The target was a GNAT family acetyltransferase from Clostridia. Its site for the antibody Fv described here comprised helical and loop residues near the N terminus, together with neighbouring residues from further along the chain, and it mixed hydrophobic with charged side chains.

Target sequence: MIDIKDVMPISFLKKEPFTGSYQGMRYRMEKSEIPLAENSEEKKIVLKICIWPQPFCFDKTDETKKTWETFEFSPEGLTQAVNWLNIKYKDEKERWTRD

Starting Fv: VH: EVQLVESGGGLVKPGGSLRLSCAASGFNFELYQMHWVRQTPEKRLEWVATIYPFLGKTYFPDSVKGRFTISRDNAKNSLYLQMNSLRAEDTAVYYCARKLGDYFSLYGGIMEVWGQGTTVTVSS VL: DIVMTQTPLSLSVTPGQPASISCKSSQRLLDDLGDNYLNWYLQKPGQSPQLLIYYGSDRASGVPDRFSGSGSGTDFTLKISRVEAEDVGVYYCMQTIQYPFTFGGGTKVEIK

Structure prediction before any mutation:
């Protein structure tokens, strides 16, 4: 299972993205923006997570293979993101195994 | 109480090596980003190295990159700076410093707790 | 590298009078979360640096409220509303928005 200690902290993510992997599941964590409200020009900062199967890096992986999810940009949001990664790993296990 | 105590400073010839230690107490050392900062004889402050907790990602300025290595031993609550290929311009008082807030906080790069410093002199 | 320029290089202040120190950066220190990555340190004679202000204006624990930081982007100011004898030393600004982290050259404050 992925532990909170296996990823970089929010204080790091304020400056640059983090990419990790767990047994064939690759993931990227990054600071991103979404509209503050529907049709708002104002934005809020969020923690955005992408997962995809090995063997390619984020930039070389076809977009149709990527799954995205959004969390609060906070220590609590990071904890929720790690939990979500572990759920996706377990629930979609065939996706992460390769030959 | 939170304390950082540097040691290992001394007189060394150009091209030599020296290993600095920083003993930490009064807080959960393994959760904290740590730094080395030096103060030259001219009283300029220069950042020297950073190490993140857990994954241990490290950063250095170009002036010391490739010559200095930062490391930590969480079992001993200790931070280290290995300095190789020392030059006269490395002469300084070396401080270790702890980030404001632990791994789980939002504060980044802010150096809250400083040690007393250890003096390194590089001369012929 | 971000160059940090402090003015003045030194101040001589009558006890009880205000003091003001300027720090200018060669690049913006404000991030997209609204935080200014500018810190102020005081090094008293014979001591290590101590954190006074972080994020441009937030006082560190135990720092008296006569110290205040202001400014945003590239221009920052540290003010001491009433200088006391224990405020003597060298004040440094520091940016931590990007590597390498860089300090200003320092401002010496002394009592006249």
């Amino acid at each position: 299972m992925i532990d909170i200690k296996d990823v970089m902290p929010i204080s790091f993510l304020k400056k640059e993205p983090f990419t990790g992997s767990y047994q064939g599941m690759r993931y990227r964590m990054e600071k991103s923006e979404i509209p503050l409200a529907e049709n708002s020009e104002e934005k809020k900062i969020v923690l955005k997570i992408c997962i995809w199967p090995q063997p390619f890096c984020f930039d070389k992986t076809d977009e149709t293979k990527k799954t995205w999810e959004t969390f609060e940009f906070s220590p609590e949001g990071l904890t929720q993101a790690v939990n979500w990664l572990n759920i996706k790993y377990k629930d979609e296990k065939e996706r992460w195994t390769r030959d | 109480e939170v304390q950082l105590v540097e040691s290992g400073g001394g007189l060394v010839k150009p091209g030599g090596s020296l290993r600095l230690s920083c003993a930490a107490s009064g807080f959960n050392f393994e959760l904290y980003q740590m730094h080395w900062v030096r103060q030259t004889p001219e009283k300029r402050l220069e950042w020297v190295a950073t190490i993140y907790p857990f994954l241990g990602k490290t950063y250095f300025p170009d002036s010391v990159k490739g010559r200095f290595t930062i490391s930590r031993d969480n079992a001993k609550n200790s931070l280290y700076l290995q300095m190789n290929s020392l030059r006269a311009e490395d002469t300084a008082v070396y401080y270790c410093a702890r980030k404001l807030g632990d791994y789980f906080s939002l504060y980044g790069g802010i150096m809250e707790v400083w040690g007393q410093g250890t003096t390194v002199t590089v001369s012929s | 590298d971000i160059v940090m320029t402090q003015t003045p290089l030194s101040l001589s202040v009558t006890p009880g009078q205000p003091a003001s120190i300027s720090c200018k950066s060669s690049q913006r220190l404000l991030d997209d979360l609204g935080d200014n990555y500018l810190n102020w340190y005081l090094q008293k004679p014979g001591q290590s640096p101590q954190l006074l202000i972080y994020y441009g204006s937030d006082r560190a624990s135990g720092v008296p409220d006569r110290f205040s930081g202001s400014g945003s982007g590239t221009d920052f100011t540290l003010k001491i509303s009433r200088v006391e004898a224990e405020d003597v030393g060298v004040y440094y600004c520091m940016q931590t928005i990007q590597y390498p982290f860089t300090f200003g050259g320092g401002t010496k404050v002394e009592i006249k």

All structures and binding outcomes were computational predictions, and none was measured. Residues were numbered sequentially along each chain rather than by an antibody convention. Each design was compared with the baseline, meaning the best design up to that point.

Light Asp31→Asn produced much weaker predicted binding. The CDR-L1 aspartate had only grazed target Lys14, and the variant could not be placed reliably on the target. Because asparagine has a similar shape but no charge, lost attraction to the lysine was a possible cause, although so slight a contact did not explain the size of the effect.

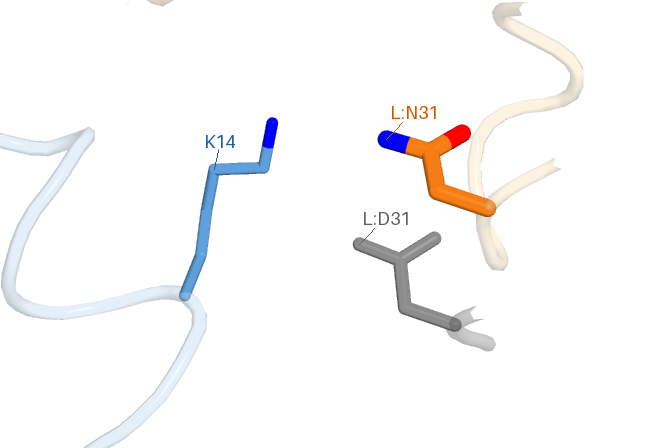
Light Asp31→Asn beside target Lys14, with the old side chain in gray, the new one in orange and the target residue in blue. These views use one predicted model apiece and draw its polar contacts as dashes; the discussion ignores those that don't recur across predictions.

For the light Asp32→Leu variant, modelled binding deteriorated sharply. This CDR-L1 aspartate had formed a salt bridge with target Lys31 and rested against target Ile45, while lying near the like charge of target Glu33. The leucine variant had no dependable bound structure, suggesting that the salt bridge mattered more than any relief from repulsion.

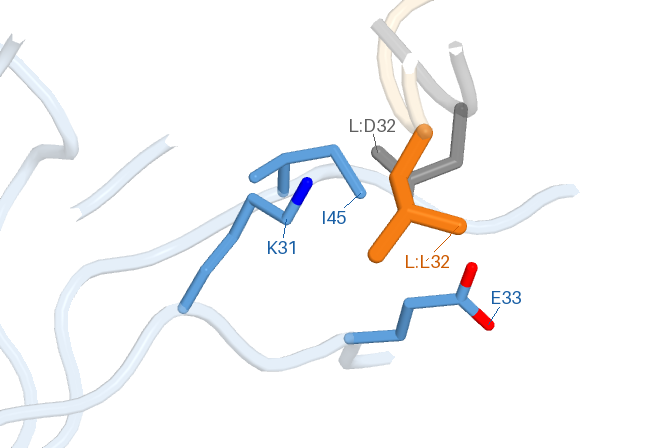
Light Asp32→Leu laid onto the earlier design's pose, with target Lys31, Glu33 and Ile45.

Heavy Tyr103→Leu was predicted to weaken binding greatly. The CDR-H3 tyrosine had hydrogen-bonded to the backbone of target Ile4 and Val7 and lain against target Pro9. Leucine has neither the hydroxyl nor the reach of the ring, which may explain why this variant's position on the target was uncertain.

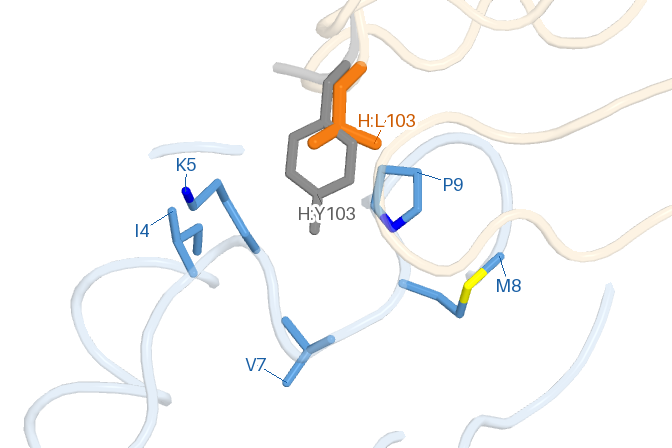
Heavy Tyr103→Leu superimposed on the earlier design's pose, with target Ile4, Lys5, Val7, Met8 and Pro9.

With heavy Tyr107→Trp, the Fv was expected to bind more tightly, and this design became the baseline. Both the old and the new ring at this CDR-H3 position merely brushed target Ser11, so the contacts did not account for the gain.

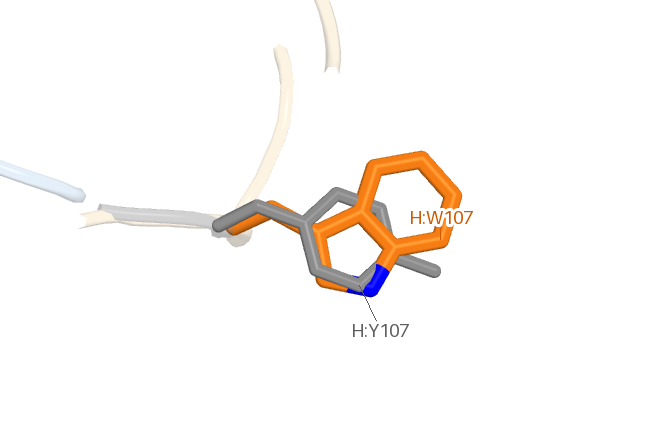
Heavy Tyr107→Trp, with no target residue near enough to be drawn.

Against the new baseline, light Asp32→Ile was computed to bind far worse. The change removed the carboxylate paired with target Lys31, and no trustworthy pose emerged. As with leucine, a hydrophobic side chain appeared unable to stand in for that charge.

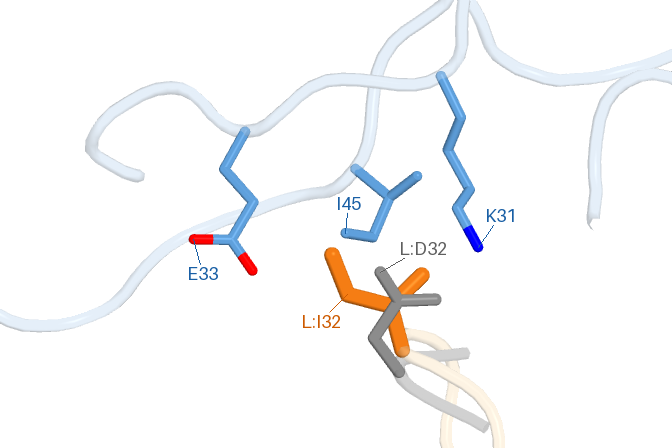
Light Asp32→Ile laid onto the earlier design's pose, with target Lys31, Glu33 and Ile45.

Under light Thr96→Glu, the modelled interface became stronger, and the change was carried forward. This CDR-L3 position kept its backbone hydrogen bond to target Lys15, while heavy Tyr103 gained contact with target Met8. A negative charge near the lysine plausibly helped, although this model showed no salt bridge between them.

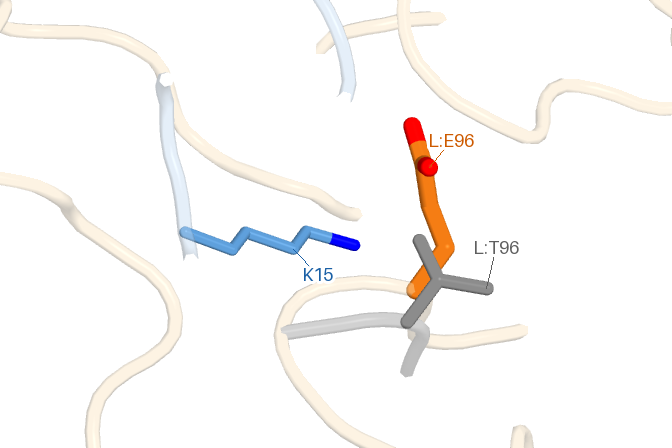
Light Thr96→Glu beside target Lys15.

Heavy Leu55→Phe gave far weaker predicted binding. The CDR-H2 leucine had nestled among target Asp6, Val7, Met8 and Phe18, and phenylalanine retained these neighbours except for Val7. The larger, flat ring probably fitted this surface less well than the branched aliphatic chain.

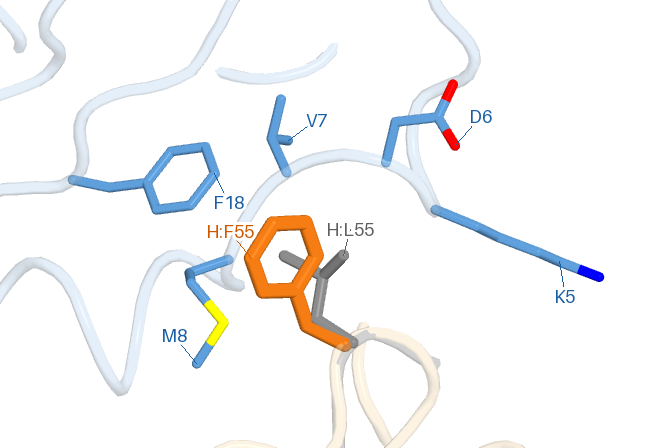
Heavy Leu55→Phe with target Lys5, Asp6, Val7, Met8 and Phe18.

For the heavy Phe104→Ala variant, computed binding persisted essentially unchanged, and the baseline was kept. The CDR-H3 phenylalanine had leaned on target Ile4, whereas alanine made only glancing contact with target Ile10 and Pro75. The ring therefore seemed to contribute little despite touching the target.

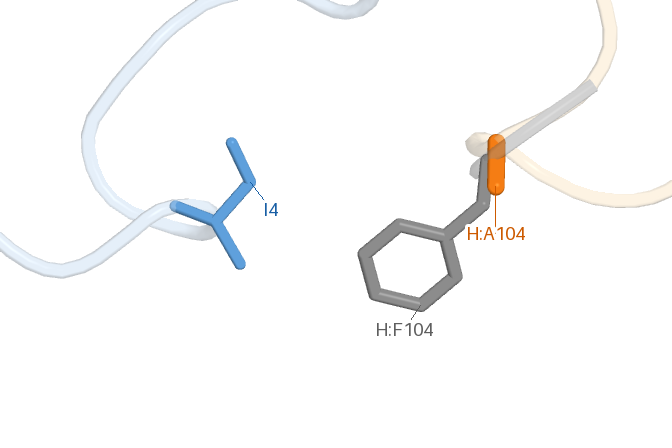
Heavy Phe104→Ala beside target Ile4.

Light Phe101→Ile left predicted binding about as it was and was not adopted. The CDR-L3 phenylalanine had scarcely reached target Lys15, and isoleucine made no persistent target contact, consistent with a peripheral role in binding.

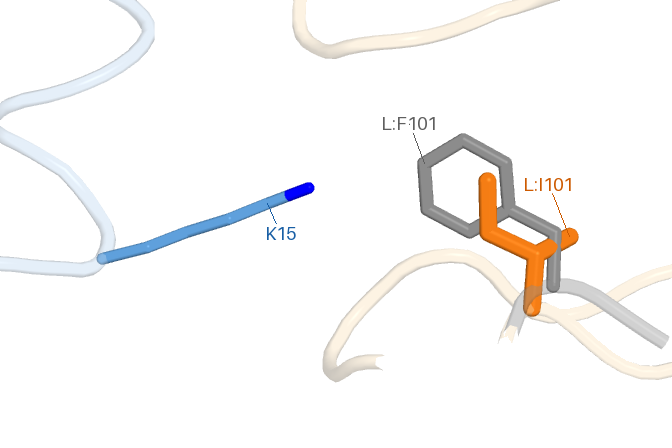
Light Phe101→Ile beside target Lys15.

With heavy Leu106→Tyr, the Fv was expected to bind about as tightly, so leucine stayed. In CDR-H3, the leucine had contacted target Ile10 and made a backbone hydrogen bond to target Lys14. Tyrosine instead lay against that lysine, as light Tyr37 now also did, while heavy Tyr103 lost its hydrogen bond to target Ile4 and its contact with target Met8. The gains and losses may have cancelled.

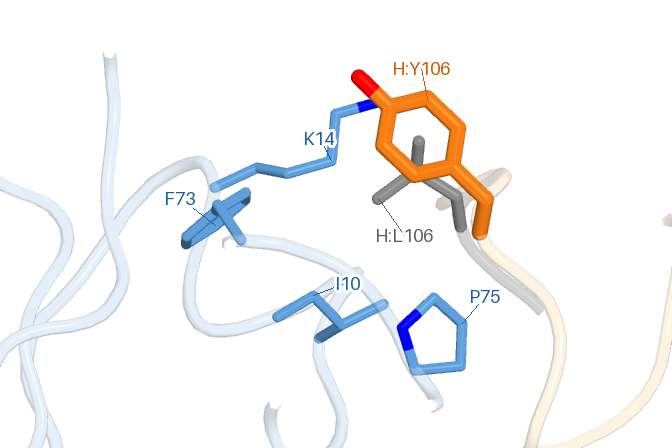
Heavy Leu106→Tyr with target Ile10, Lys14, Phe73 and Pro75.

Relative to the baseline, heavy Trp107→Tyr was predicted to bind about equally well, and tryptophan was retained. Either ring only skimmed target Ser11. Elsewhere, heavy Tyr59 gained packing against target Glu16, and heavy Tyr103 lost contact with target Met8. This reversal did not undo the earlier gain, suggesting that tryptophan's advantage was not robust or depended on the rest of the sequence.

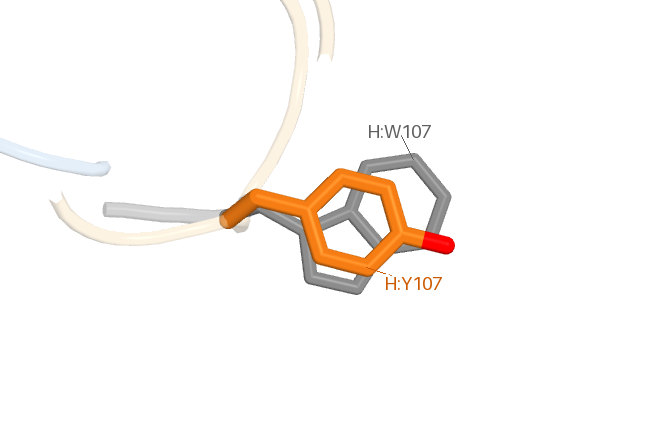
Heavy Trp107→Tyr, with no target residue close enough to be shown.

Under heavy Tyr52→Val, the interface was predicted to become much weaker. The CDR-H2 tyrosine had covered target Met8, Pro9 and Phe12, whereas valine hardly reached Met8. A salt bridge appeared between heavy Lys57 and target Glu16, but it apparently could not replace a broad ring over this hydrophobic patch.

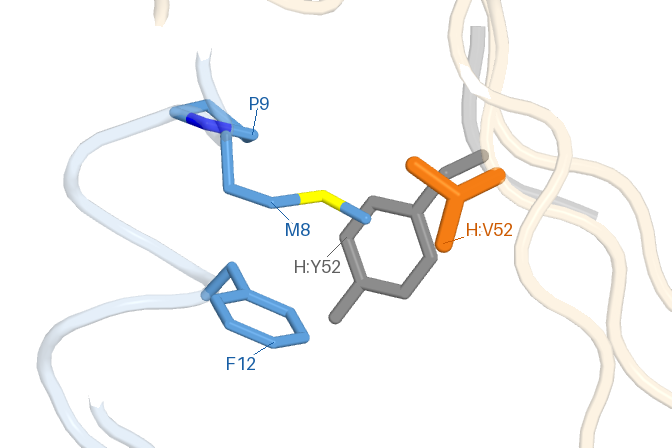
Heavy Tyr52→Val with target Met8, Pro9 and Phe12.

Light Asp35→Gln produced weaker computed binding. The CDR-L1 aspartate had formed a salt bridge with target Lys14, and neutral glutamine held no stable contact. Light Tyr55 also lost its hydrogen bond to that lysine, and packing disappeared between light Tyr37 and target Lys15 and between heavy Leu106 and target Ile10, although heavy Tyr59 gained packing against target Glu16. The charge pair thus seemed to help organise its surroundings.

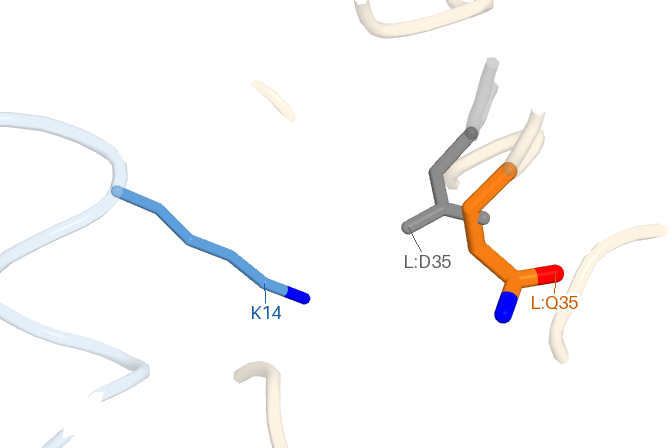
Light Asp35→Gln beside target Lys14.

For the heavy Leu55→His variant, predicted binding deteriorated greatly. Of leucine's contacts with target Asp6, Val7, Met8 and Phe18, histidine kept only Met8. Heavy Tyr103 and Phe104 also lost their packing against target Met8 and Ile4, respectively. Together with the phenylalanine result, this suggested that the position suited an aliphatic side chain better than a ring, whether polar or not.

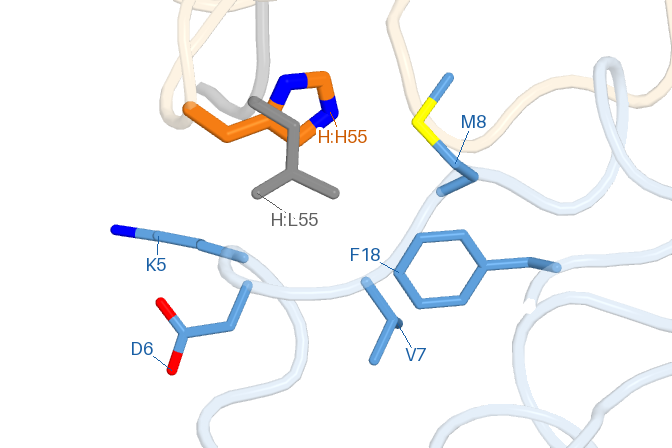
Heavy Leu55→His with target Lys5, Asp6, Val7, Met8 and Phe18.

Heavy Gly109→Asp strengthened modelled binding and was taken into the baseline. The CDR-H3 glycine had made no lasting contact with the target, whereas aspartate formed a salt bridge with target Lys15. This new charge pair presumably outweighed the accompanying loss of contact between heavy Tyr103 and target Met8.

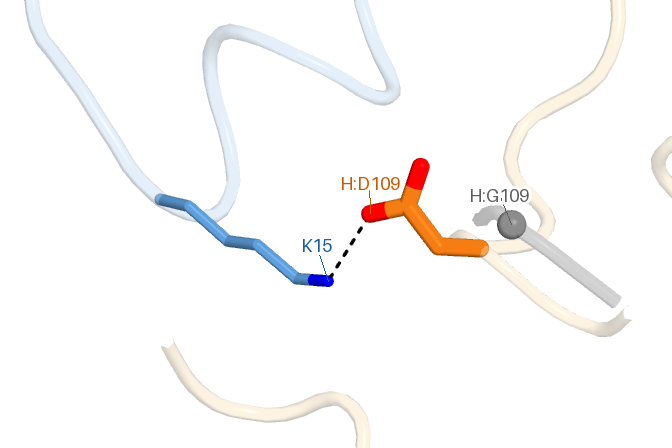
Heavy Gly109→Asp beside target Lys15.

With heavy Trp107→Asn, the Fv was expected to bind roughly as tightly, and the baseline stood. Tryptophan had made marginal contact with target Ser11 and Lys14, and asparagine did so with Ser11 alone. Tolerance of a small polar residue implied that an aromatic ring was unnecessary here in this background.

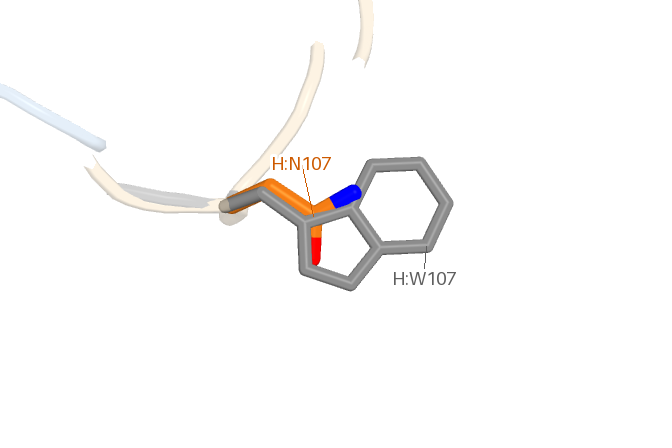
Heavy Trp107→Asn, with no target residue near enough to be drawn.

Compared with the baseline, light Ile97→Val was computed to bind about equally well and was not carried forward. Both residues at this CDR-L3 position only grazed target Lys15, so the extra carbon of isoleucine probably added little.

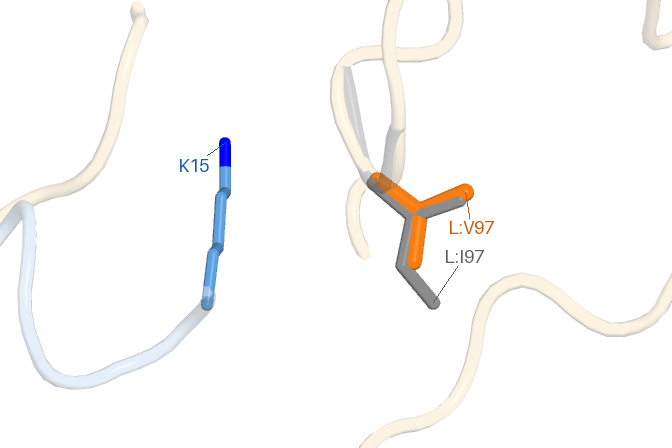
Light Ile97→Val beside target Lys15.

The best design overall carried heavy Tyr107→Trp + light Thr96→Glu + heavy Gly109→Asp. It was predicted to bind far better than the starting Fv, and its interface was modelled with confidence. In that model, both light Glu96 and heavy Asp109 formed salt bridges with target Lys15.

Final Fv: VH: EVQLVESGGGLVKPGGSLRLSCAASGFNFELYQMHWVRQTPEKRLEWVATIYPFLGKTYFPDSVKGRFTISRDNAKNSLYLQMNSLRAEDTAVYYCARKLGDYFSLWGDIMEVWGQGTTVTVSS VL: DIVMTQTPLSLSVTPGQPASISCKSSQRLLDDLGDNYLNWYLQKPGQSPQLLIYYGSDRASGVPDRFSGSGSGTDFTLKISRVEAEDVGVYYCMQEIQYPFTFGGGTKVEIK

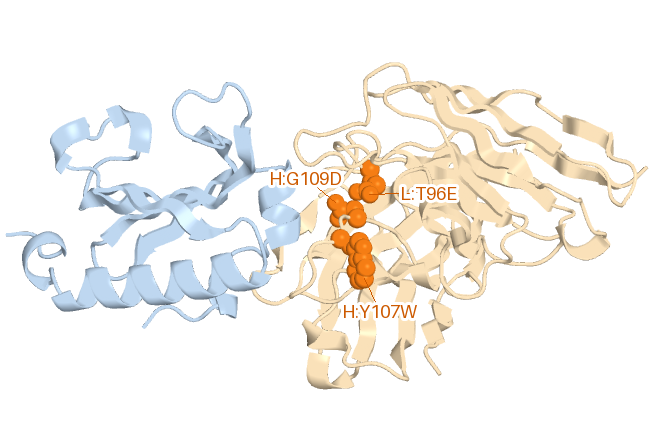
The whole final complex, with the target in pale blue, the binder in pale orange and the side chains that differ from the start as orange spheres.

Taken together, the predictions favored a binder that met the target's lysines with carboxylates: light Asp32 for target Lys31, light Asp35 and the nearby Asp31 for target Lys14, and light Glu96 and heavy Asp109 for target Lys15. On the target's hydrophobic N-terminal surface, they favored a broad aromatic ring at heavy position 52, a leucine at heavy position 55, and a tyrosine able to hydrogen-bond to the target backbone at heavy position 103. Heavy positions 104 and 106 and light positions 97 and 101 tolerated the substitutions tried, as did heavy position 107 in later baselines. The changes to avoid, by these predictions, were neutralising the CDR-L1 aspartates, replacing heavy Tyr52 or Tyr103 with smaller aliphatic residues, and putting a ring in place of heavy Leu55.